# Side-chain substitutions in a minibinder against the protease Prp

The starting design is a helical minibinder of 65 residues, modelled with its first two helices against the ribosomal-processing cysteine protease Prp from Fusibacter. All structures and outcomes described here are computed, not measured.

Target sequence: MIKVIFATARNHFSGIKVTGHAYSDEPGRDLVCAAVSTLSQTLLNAIEVVGKIPEEEMLCQVEKGYLKFSIDSKWQSDSLDLVFKTILIGIEGIERTYPEYVKHIIKEVHEDVENF

Starting design: SSSDWRKFMREFFERLAELRGELSSREILAIYALGNKYVFEHGGDLSPFKDPDELIAYLLAIVRQ

Folding the sequences together gives this model.
Amino acid sequence: MIKVIFATARNHFSGIKVTGHAYSDEPGRDLVCAAVSTLSQTLLNAIEVVGKIPEEEMLCQVEKGYLKFSIDSKWQSDSLDLVFKTILIGIEGIERTYPEYVKHIIKEVHEDVENF
Amino acid sequence: SSSDWRKFMREFFERLAELRGELSSREILAIYALGNKYVFEHGGDLSPFKDPDELIAYLLAIVRQ
């Protein structure tokens, strides 16, 4: 199961977390993992380019089967919300076809935008 | 750092694009997607590869199995 969490704060998107199995025996899950990984890593790159966010403020954590990214509230915008929503639509499409491999939620965060 | 694997992968995609005409379109698209999967599964650890061409060769071998 690949889990995708989109974080929101103050009515804007603030981040994404993708977690899943580091190893898989199921061929269909490998293709779904590749698709989700492409969308989530595209999101990171698009936020940096569209947001003009300095590299040191791209709060990204990567570990085996784990990708987490968040932005400080000063970078939140309607423009970045459109980027997040575009990727969310892609994730929803994969989940609709492969609900046994992908689940997503949208989680509102309040005090620490990195805590989700 | 989070920027190290992103810079490597930017070069990976640039190098992959240069292999059009040498690899099939099916191979190019598969390697593109598998590169992103590799980063996710290995936590961005690209240290086994000295450069993007080595990662491309590794993934190509998988595609051709």
């Amino acid at each position: 199961m690949i889990k995708v969490i989109f974080a929101t704060a103050r009515n804007h998107f603030s981040g994404i977390k993708v977690t899943g199995h580091a190893y898989s025996d199921e061929p269909g899950r490998d293709l779904v993992c590749a698709a989700v990984s492409t969308l989530s890593q595209t999101l990171l790159n698009a936020i940096e380019v569209v947001g003009k966010i300095p590299e040191e403020e791209m709060l990204c954590q990567v570990e085996k089967g784990y990708l987490k990214f968040s932005i400080d509230s000063k970078w939140q915008s309607d423009s970045l919300d459109l980027v997040f929503k575009t990727i969310l639509i892609g994730i929803e499409g994969i989940e609709r076809t492969y609900p046994e491999y992908v689940k997503h939620i949208i989680k509102e965060v309040h005090e620490d935008v990195e805590n989700f | 750092s989070s920027s190290d694997w992103r810079k490597f992968m930017r070069e990976f995609f640039e190098r992959l694009a240069e292999l059009r005409g040498e690899l099939s379109s099916r191979e190019i698209l598969a390697i593109y997607a598998l590169g992103n999967k590799y980063v996710f599964e290995h936590g961005g650890d690209l240290s086994p590869f000295k450069d993007p061409d080595e990662l491309i060769a590794y993934l190509l071998a998988i595609v051709r199995q």

From binder helix 1, Ser3 hydrogen-bonds to target Glu55, Trp5 rests on target Gln41, Leu44 and Val62, and Arg6 engages target Asn45 and Glu48. From helix 2, Asn36, Lys37 and Val39 line the target stretch from Asp30 to Gln41, while Phe40 lies among target Val18, Thr19, Cys33, Gly65, Tyr66 and Leu67. All substitutions are in the binder.

## 1. Asn36→Asp

Per the model, binding after Asn36→Asp stays about level with the starting design, which remains the running best. Asn36 hydrogen-bonds to target Thr38 and Gln41. Aspartate is similar in size but charged, and the variant cannot be placed reliably, so contacts do not explain the tie.

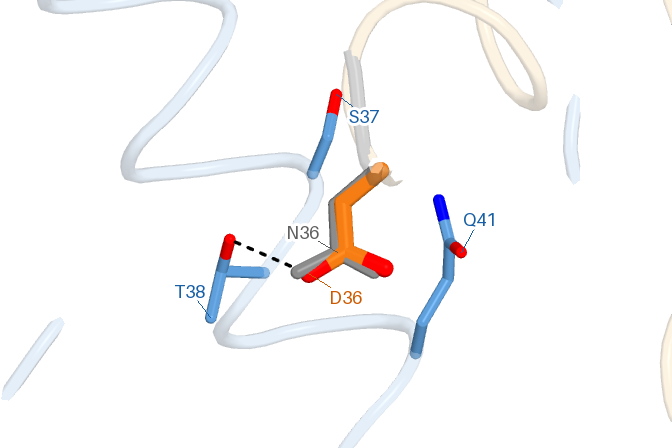
Asn36→Asp, with the old side chain in gray, the new one in orange, and target Ser37, Thr38 and Gln41 in blue. Dashes in these pictures mark polar contacts in a single prediction; the text counts only contacts that most of the models share.

## 2. Phe40→Trp

Phe40→Trp reads as a predicted loss for binding and is dropped. Phe40 packs near target Val18 and Leu67 while its backbone hydrogen-bonds to that of target Gly65. The variant's placement is uncertain, but the larger indole may fit this site poorly.

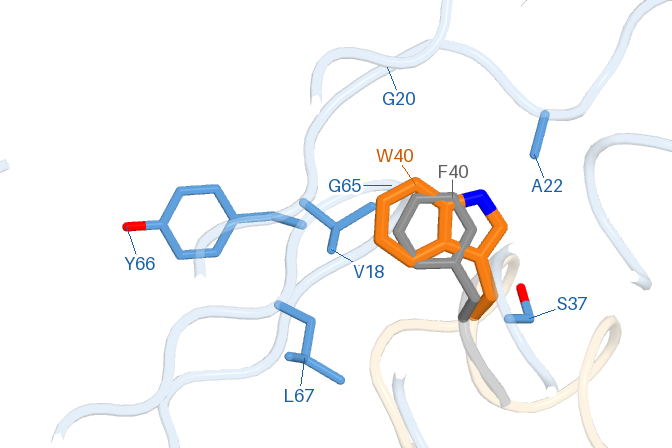
Phe40→Trp beside target Val18, Gly65, Tyr66 and Leu67.

## 3. Arg6→Leu

The Arg6→Leu change is predicted to hurt binding and is not kept. Arg6 forms a hydrogen bond with target Asn45 and a salt bridge with target Glu48. A leucine side chain can supply neither, which may be why no dependable binding mode emerges.

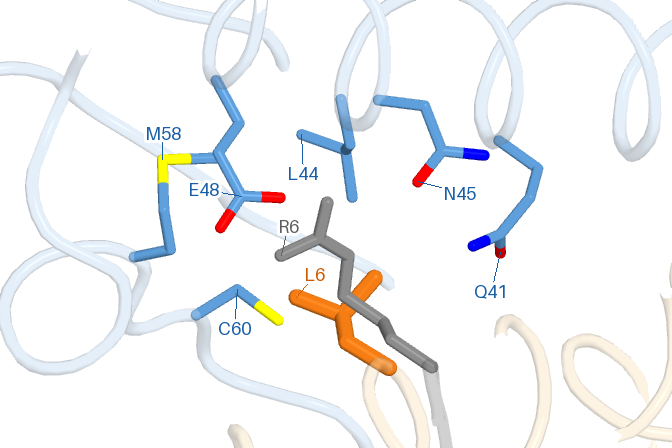
Arg6→Leu beside target Leu44, Asn45 and Glu48.

## 4. Ala33→Phe

In predicted binding, the Ala33→Phe variant is improved, and it becomes the running best. Ala33, on helix 2, only grazes target Ala34 and Thr38, whereas phenylalanine packs against that threonine. The ring probably covers surface that a methyl group can hardly reach.

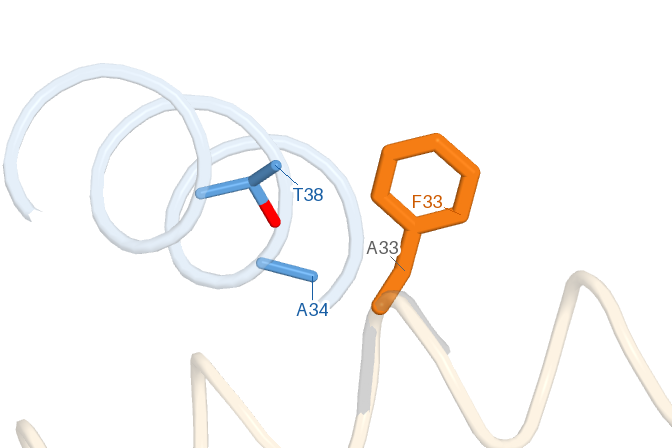
Ala33→Phe beside target Ala34 and Thr38.

## 5. Arg6→Val

Modelled binding after Arg6→Val falls far below the running best, and the complex is poorly defined. Like leucine, valine cannot replace the polar links to target Asn45 and Glu48. Both results suggest that this patch prefers a long, positively charged partner.

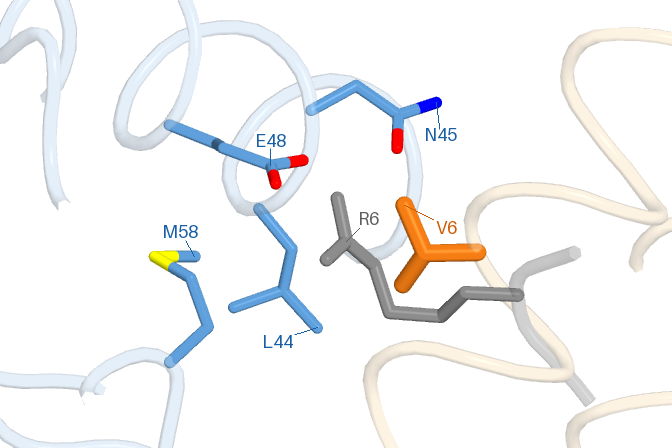
Arg6→Val beside target Leu44, Asn45, Glu48 and Met58.

## 6. Tyr32→Lys

Tyr32→Lys comes out as a computed gain for binding and joins Phe33 in the running best. Tyr32, on helix 2, leans on target Thr38, while lysine has no consistent partner. The contacts do not explain the gain, although added positive charge might suit the target's acidic residues.

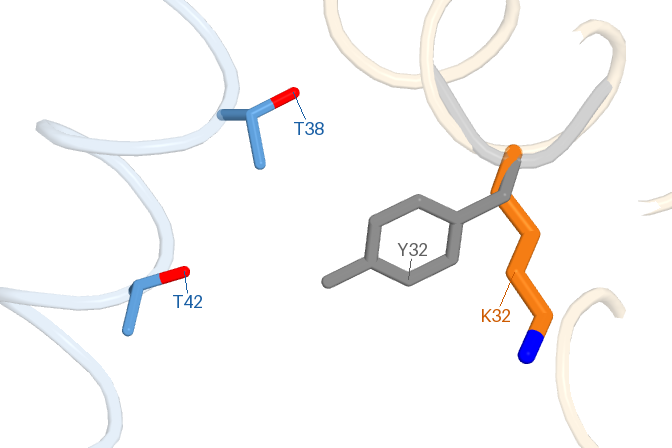
Tyr32→Lys beside target Thr38 and Thr42.

## 7. Asn36→Arg, Lys37→Ser and Ile62→Lys

Together, Asn36→Arg, Lys37→Ser and Ile62→Lys are predicted to hurt binding severely, and the variant is dropped. It gives up the Asn36 side chain beside target Thr38 and the Lys37 salt bridge to target Asp30. Ile62, on helix 3, has no regular contact to lose. With no reliable structure, the loss cannot be assigned to one substitution.

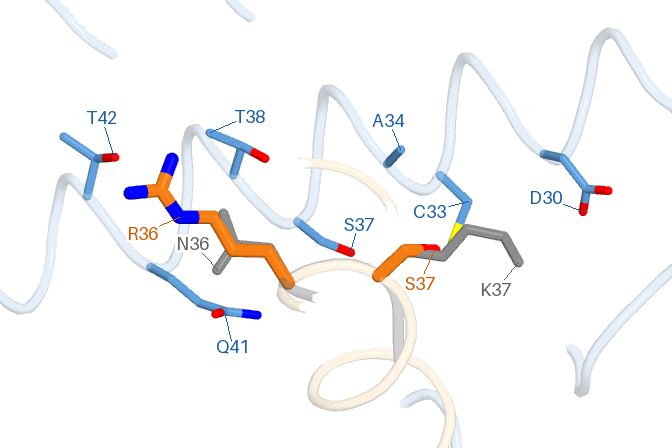
Asn36→Arg and Lys37→Ser laid onto the earlier design's pose, beside target Asp30, Thr38 and Gln41.

## 8. Lys37→Arg, Phe40→His and Glu41→Arg

The variant with Lys37→Arg, Phe40→His and Glu41→Arg is greatly impaired in predicted binding. Arginines could in principle suit target Asp30, which pairs with binder Lys37 and lies close to the like charge of binder Glu41. Histidine, however, brings polarity to the largely nonpolar Phe40 site. The variant has no clear placement, and these effects cannot be separated.

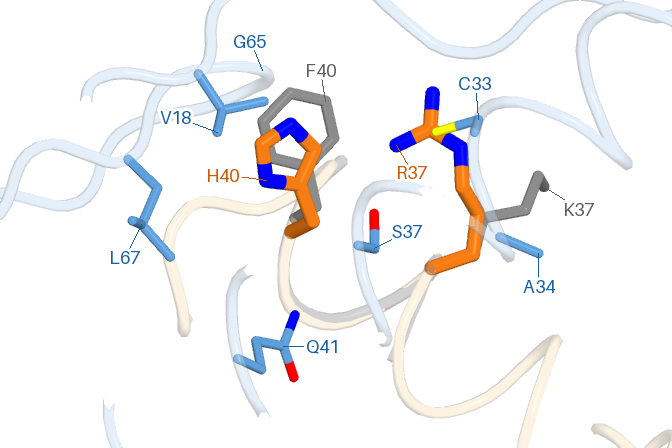
Phe40→His and Lys37→Arg laid onto the earlier design's pose, beside target Val18, Cys33, Ala34 and Leu67.

## 9. Trp5→Glu

Per the model, binding after Trp5→Glu moves sharply downward from the running best. Trp5 covers target Gln41, Leu44 and Val62. Glutamate's contacts are unresolved, but a smaller, charged group is probably a poor match for this mostly hydrophobic patch.

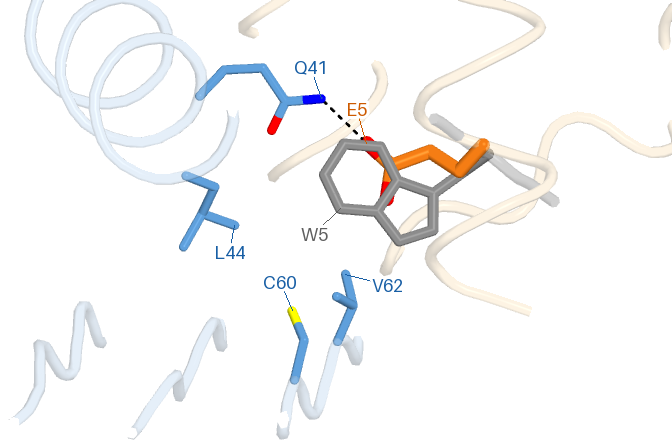
Trp5→Glu beside target Gln41, Leu44, Cys60 and Val62.

## 10. Arg6→Leu, Phe33→Asp and Val39→His

Arg6→Leu, Phe33→Asp and Val39→His amount to a large predicted loss for binding. Arg6→Leu is already unfavorable alone. The others put polar groups where Phe33 meets target Thr38 and Val39 meets target Gln41. They may add to the cost, but no trustworthy pose is available to show how.

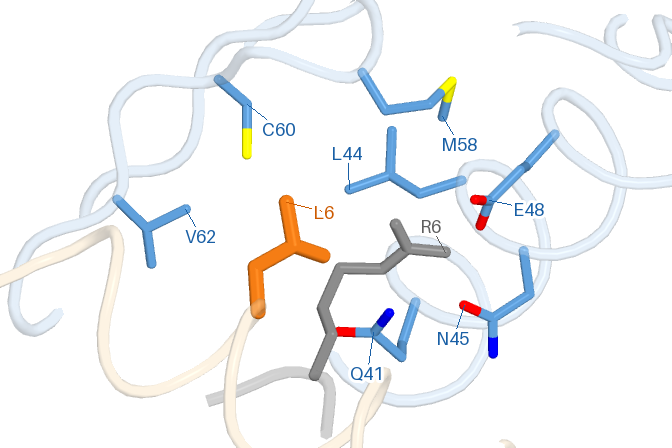
Arg6→Leu beside target Gln41, Leu44, Asn45 and Glu48.

## 11. Ser3→Ala, Phe33→Arg and Val39→Leu

The combination of Ser3→Ala, Phe33→Arg and Val39→Leu is expected to hurt binding badly. In the running best, Ser3 only brushes target Glu55, while Phe33 and Val39 rest on target Thr38 and Gln41, respectively. Disturbed helix 2 packing is a plausible cause, though the new arrangement is uncertain and no substitution is isolated.

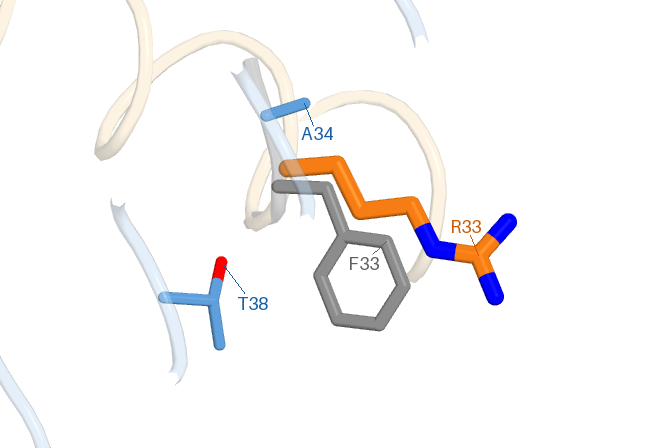
Phe33→Arg laid onto the earlier design's pose, beside target Ala34 and Thr38.

## 12. Lys37→Ser

In computed binding, the Lys37→Ser variant is impaired, so the running best keeps lysine. Serine still touches target Cys33 and Ala34 but loses the salt bridge to target Asp30. That loss apparently outweighs new packing of Leu34 on target Gly28 and Phe40 on target Leu67, along with relief of the like-charge contact at binder Glu41.

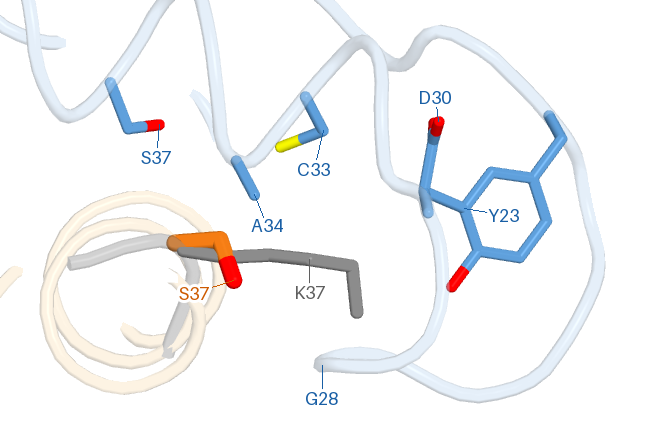
Lys37→Ser beside target Gly28, Asp30, Cys33 and Ala34.

## 13. Asn36→Arg, Leu55→Phe and Ile62→Lys

Modelled binding after Asn36→Arg, Leu55→Phe and Ile62→Lys moves upward, and all three enter the running best. The binder shifts on the target. Where Asn36 lay on target Ser37, Thr38 and Gln41, the longer Arg36 hydrogen-bonds to target Gln41 and Asn45 and reaches target Leu44 and Cys60.

Trp5 loses its packing, and Met9 now meets target Val62. Salt bridges form between Arg6 and target Glu63 and between Arg20 and target Glu55. Binder positions 55 and 62, on helix 3, make no lasting target contact before or after. Since variant 7 also carries Arg36 and Lys62, their effect evidently depends on the accompanying substitutions.

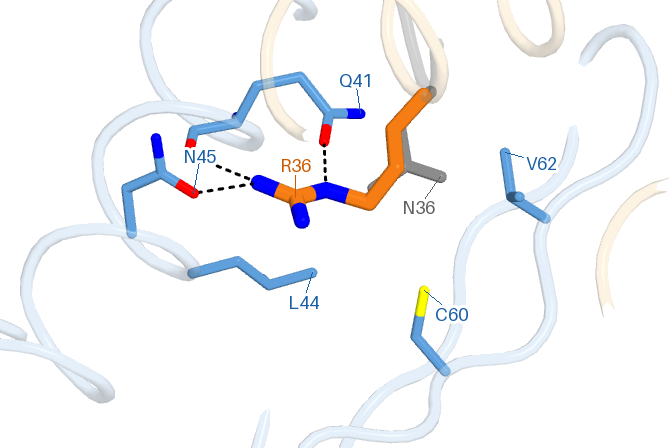
Asn36→Arg with the old binder laid onto the new pose, beside target Gln41, Leu44, Asn45 and Cys60.

## 14. Phe33→Leu, Glu41→Asn and His42→Phe

Phe33→Leu, Glu41→Asn and His42→Phe register as a large predicted loss for binding. Leu33 keeps contact with target Gln41 and Thr42 but trades target Thr38 for Asn45. Asn41 retains a hydrogen bond to target Ser37, yet neither it nor Phe42 holds target Tyr23 as Glu41 and His42 did. Either the altered packing or the release of that tyrosine could contribute.

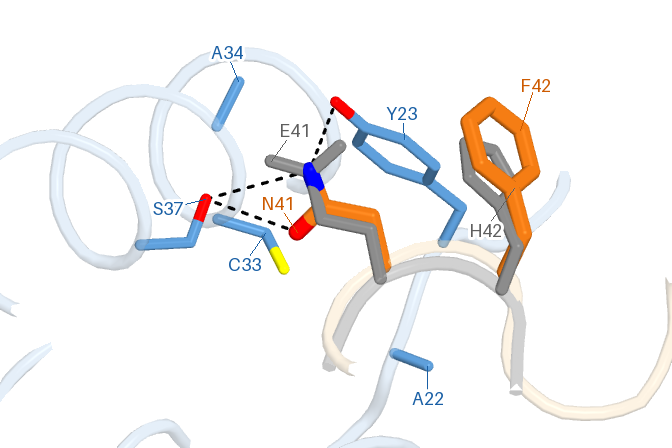
Glu41→Asn and His42→Phe beside target Tyr23 and Ser37.

## 15. Arg36→His, Gly43→Asp and Gly44→Trp

The Arg36→His, Gly43→Asp and Gly44→Trp changes are predicted to hurt binding greatly. Histidine is probably too short to reproduce the Arg36 hydrogen bonds to target Gln41 and Asn45. The two glycines only skim target Lys64, but larger residues may strain their loop. The modelled complex is too uncertain to distinguish these causes.

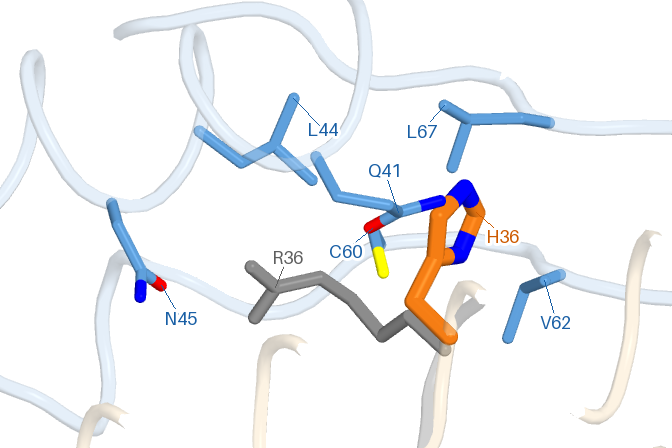
Arg36→His laid onto the earlier design's pose, beside target Gln41, Leu44, Asn45 and Cys60.

## 16. Ile28→Gly, Arg36→Gly and Phe40→Met

The variant with Ile28→Gly, Arg36→Gly and Phe40→Met is severely impaired in modelled binding and finds no convincing pose. Ile28 has only marginal contact with target Glu55, but the Arg36 side chain and Phe40 ring are central to the interface. Their removal may be compounded by two glycines destabilizing helix 2.

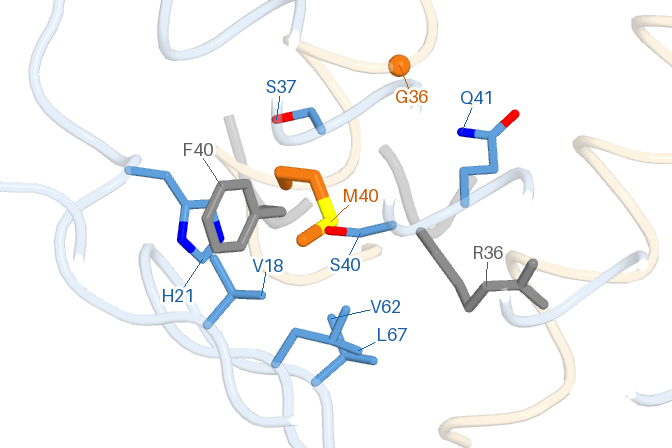
Phe40→Met and Arg36→Gly beside target Val18, Gln41, Val62 and Leu67.

## 17. Lys37→Ser

Per the model, binding after Lys37→Ser moves upward, and the variant becomes the running best. In the shifted pose, Lys37 no longer pairs with target Asp30 and only grazes target Ala34, Ser37, Thr38 and Gln41. Serine lightly touches target Ser37 and Gln41. Unlike in variant 12, there is no salt bridge to lose, and the shorter side chain may avoid confining a flexible, unpaired charge.

This sequence differs from variant 7 only by Leu55→Phe, yet its predicted binding is far better. Binder Phe55 therefore matters in this background despite lacking a target partner, perhaps through packing within the binder.

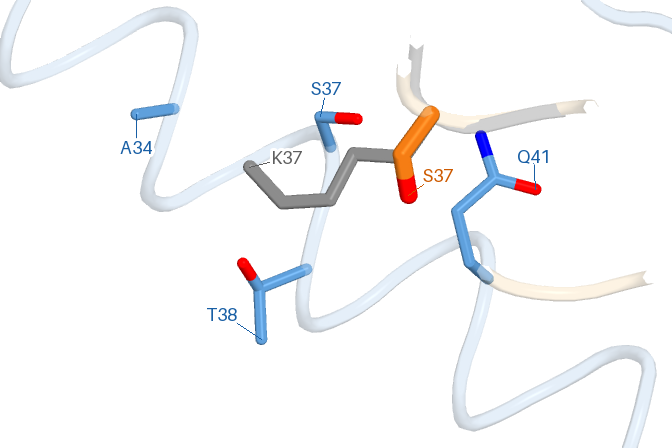
Binder Lys37→Ser beside target Ala34, Ser37, Thr38 and Gln41.

## 18. Phe40→Leu

Phe40→Leu is a large computed loss for binding and is dropped. Phe40 sits against target Val18, Ser37, Gly65, Tyr66 and Leu67. Leucine instead meets target Gln41 and Val62, without the backbone hydrogen bond to target Gly65.

The binder also moves. Trp5 and Arg6 gain contacts around target Cys60, but the Arg6 salt bridge is lost, as is packing by Met9 and Phe13. With tryptophan also unfavorable in the starting design, the site appears to prefer phenylalanine's size and shape over hydrophobicity alone.

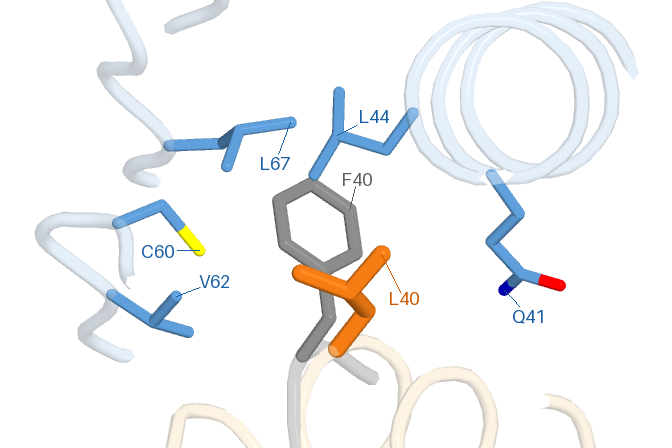
Phe40→Leu with the old binder laid onto the new pose, beside target Gln41, Val62 and Leu67.

## The final design

The overall best is variant 17, which carries Tyr32→Lys, Ala33→Phe, Asn36→Arg, Lys37→Ser, Leu55→Phe and Ile62→Lys. Its predicted binding is far better than that of the starting design, and its interface is modelled with confidence.

Final sequence: SSSDWRKFMREFFERLAELRGELSSREILAIKFLGRSYVFEHGGDLSPFKDPDEFIAYLLAKVRQ

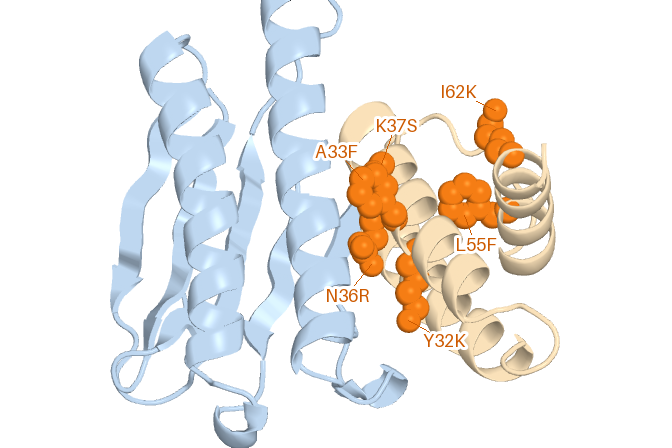
The final complex, with the target in pale blue, the binder in pale orange, and side chains that differ from the start as orange spheres.

## What Prp wants from a binder

The predictions favor an interface built on helix 2. Phe40 fills the site by target Val18 and Leu67, while the backbones of Val39 and Phe40 hydrogen-bond to target Lys64 and Gly65. The aromatic Phe33 covers target Thr38, Gln41 and Thr42. The long Arg36 hydrogen-bonds to target Gln41 and Asn45, and is favored when binder Phe55 accompanies it. Binder Glu41 adds a hydrogen bond to target Ser37.

Around this core, the favored design meets acidic residues with positive charges: Arg6 pairs with target Glu63, Arg20 with target Glu55, and Lys32 with target Glu48 and Glu55. Nonpolar Met9, Phe13 and Leu29 cover target Val62, Leu59 and Val49, respectively. Binder position 37 favors lysine while it pairs with target Asp30, and the smaller serine once it does not.

The predictions disfavor replacing Phe40 with tryptophan or leucine and, in the starting pose, placing an aliphatic residue at position 6 or glutamate at position 5. Replacing Phe33 or shortening Arg36 also looks unfavorable, although that evidence comes only from combined substitutions.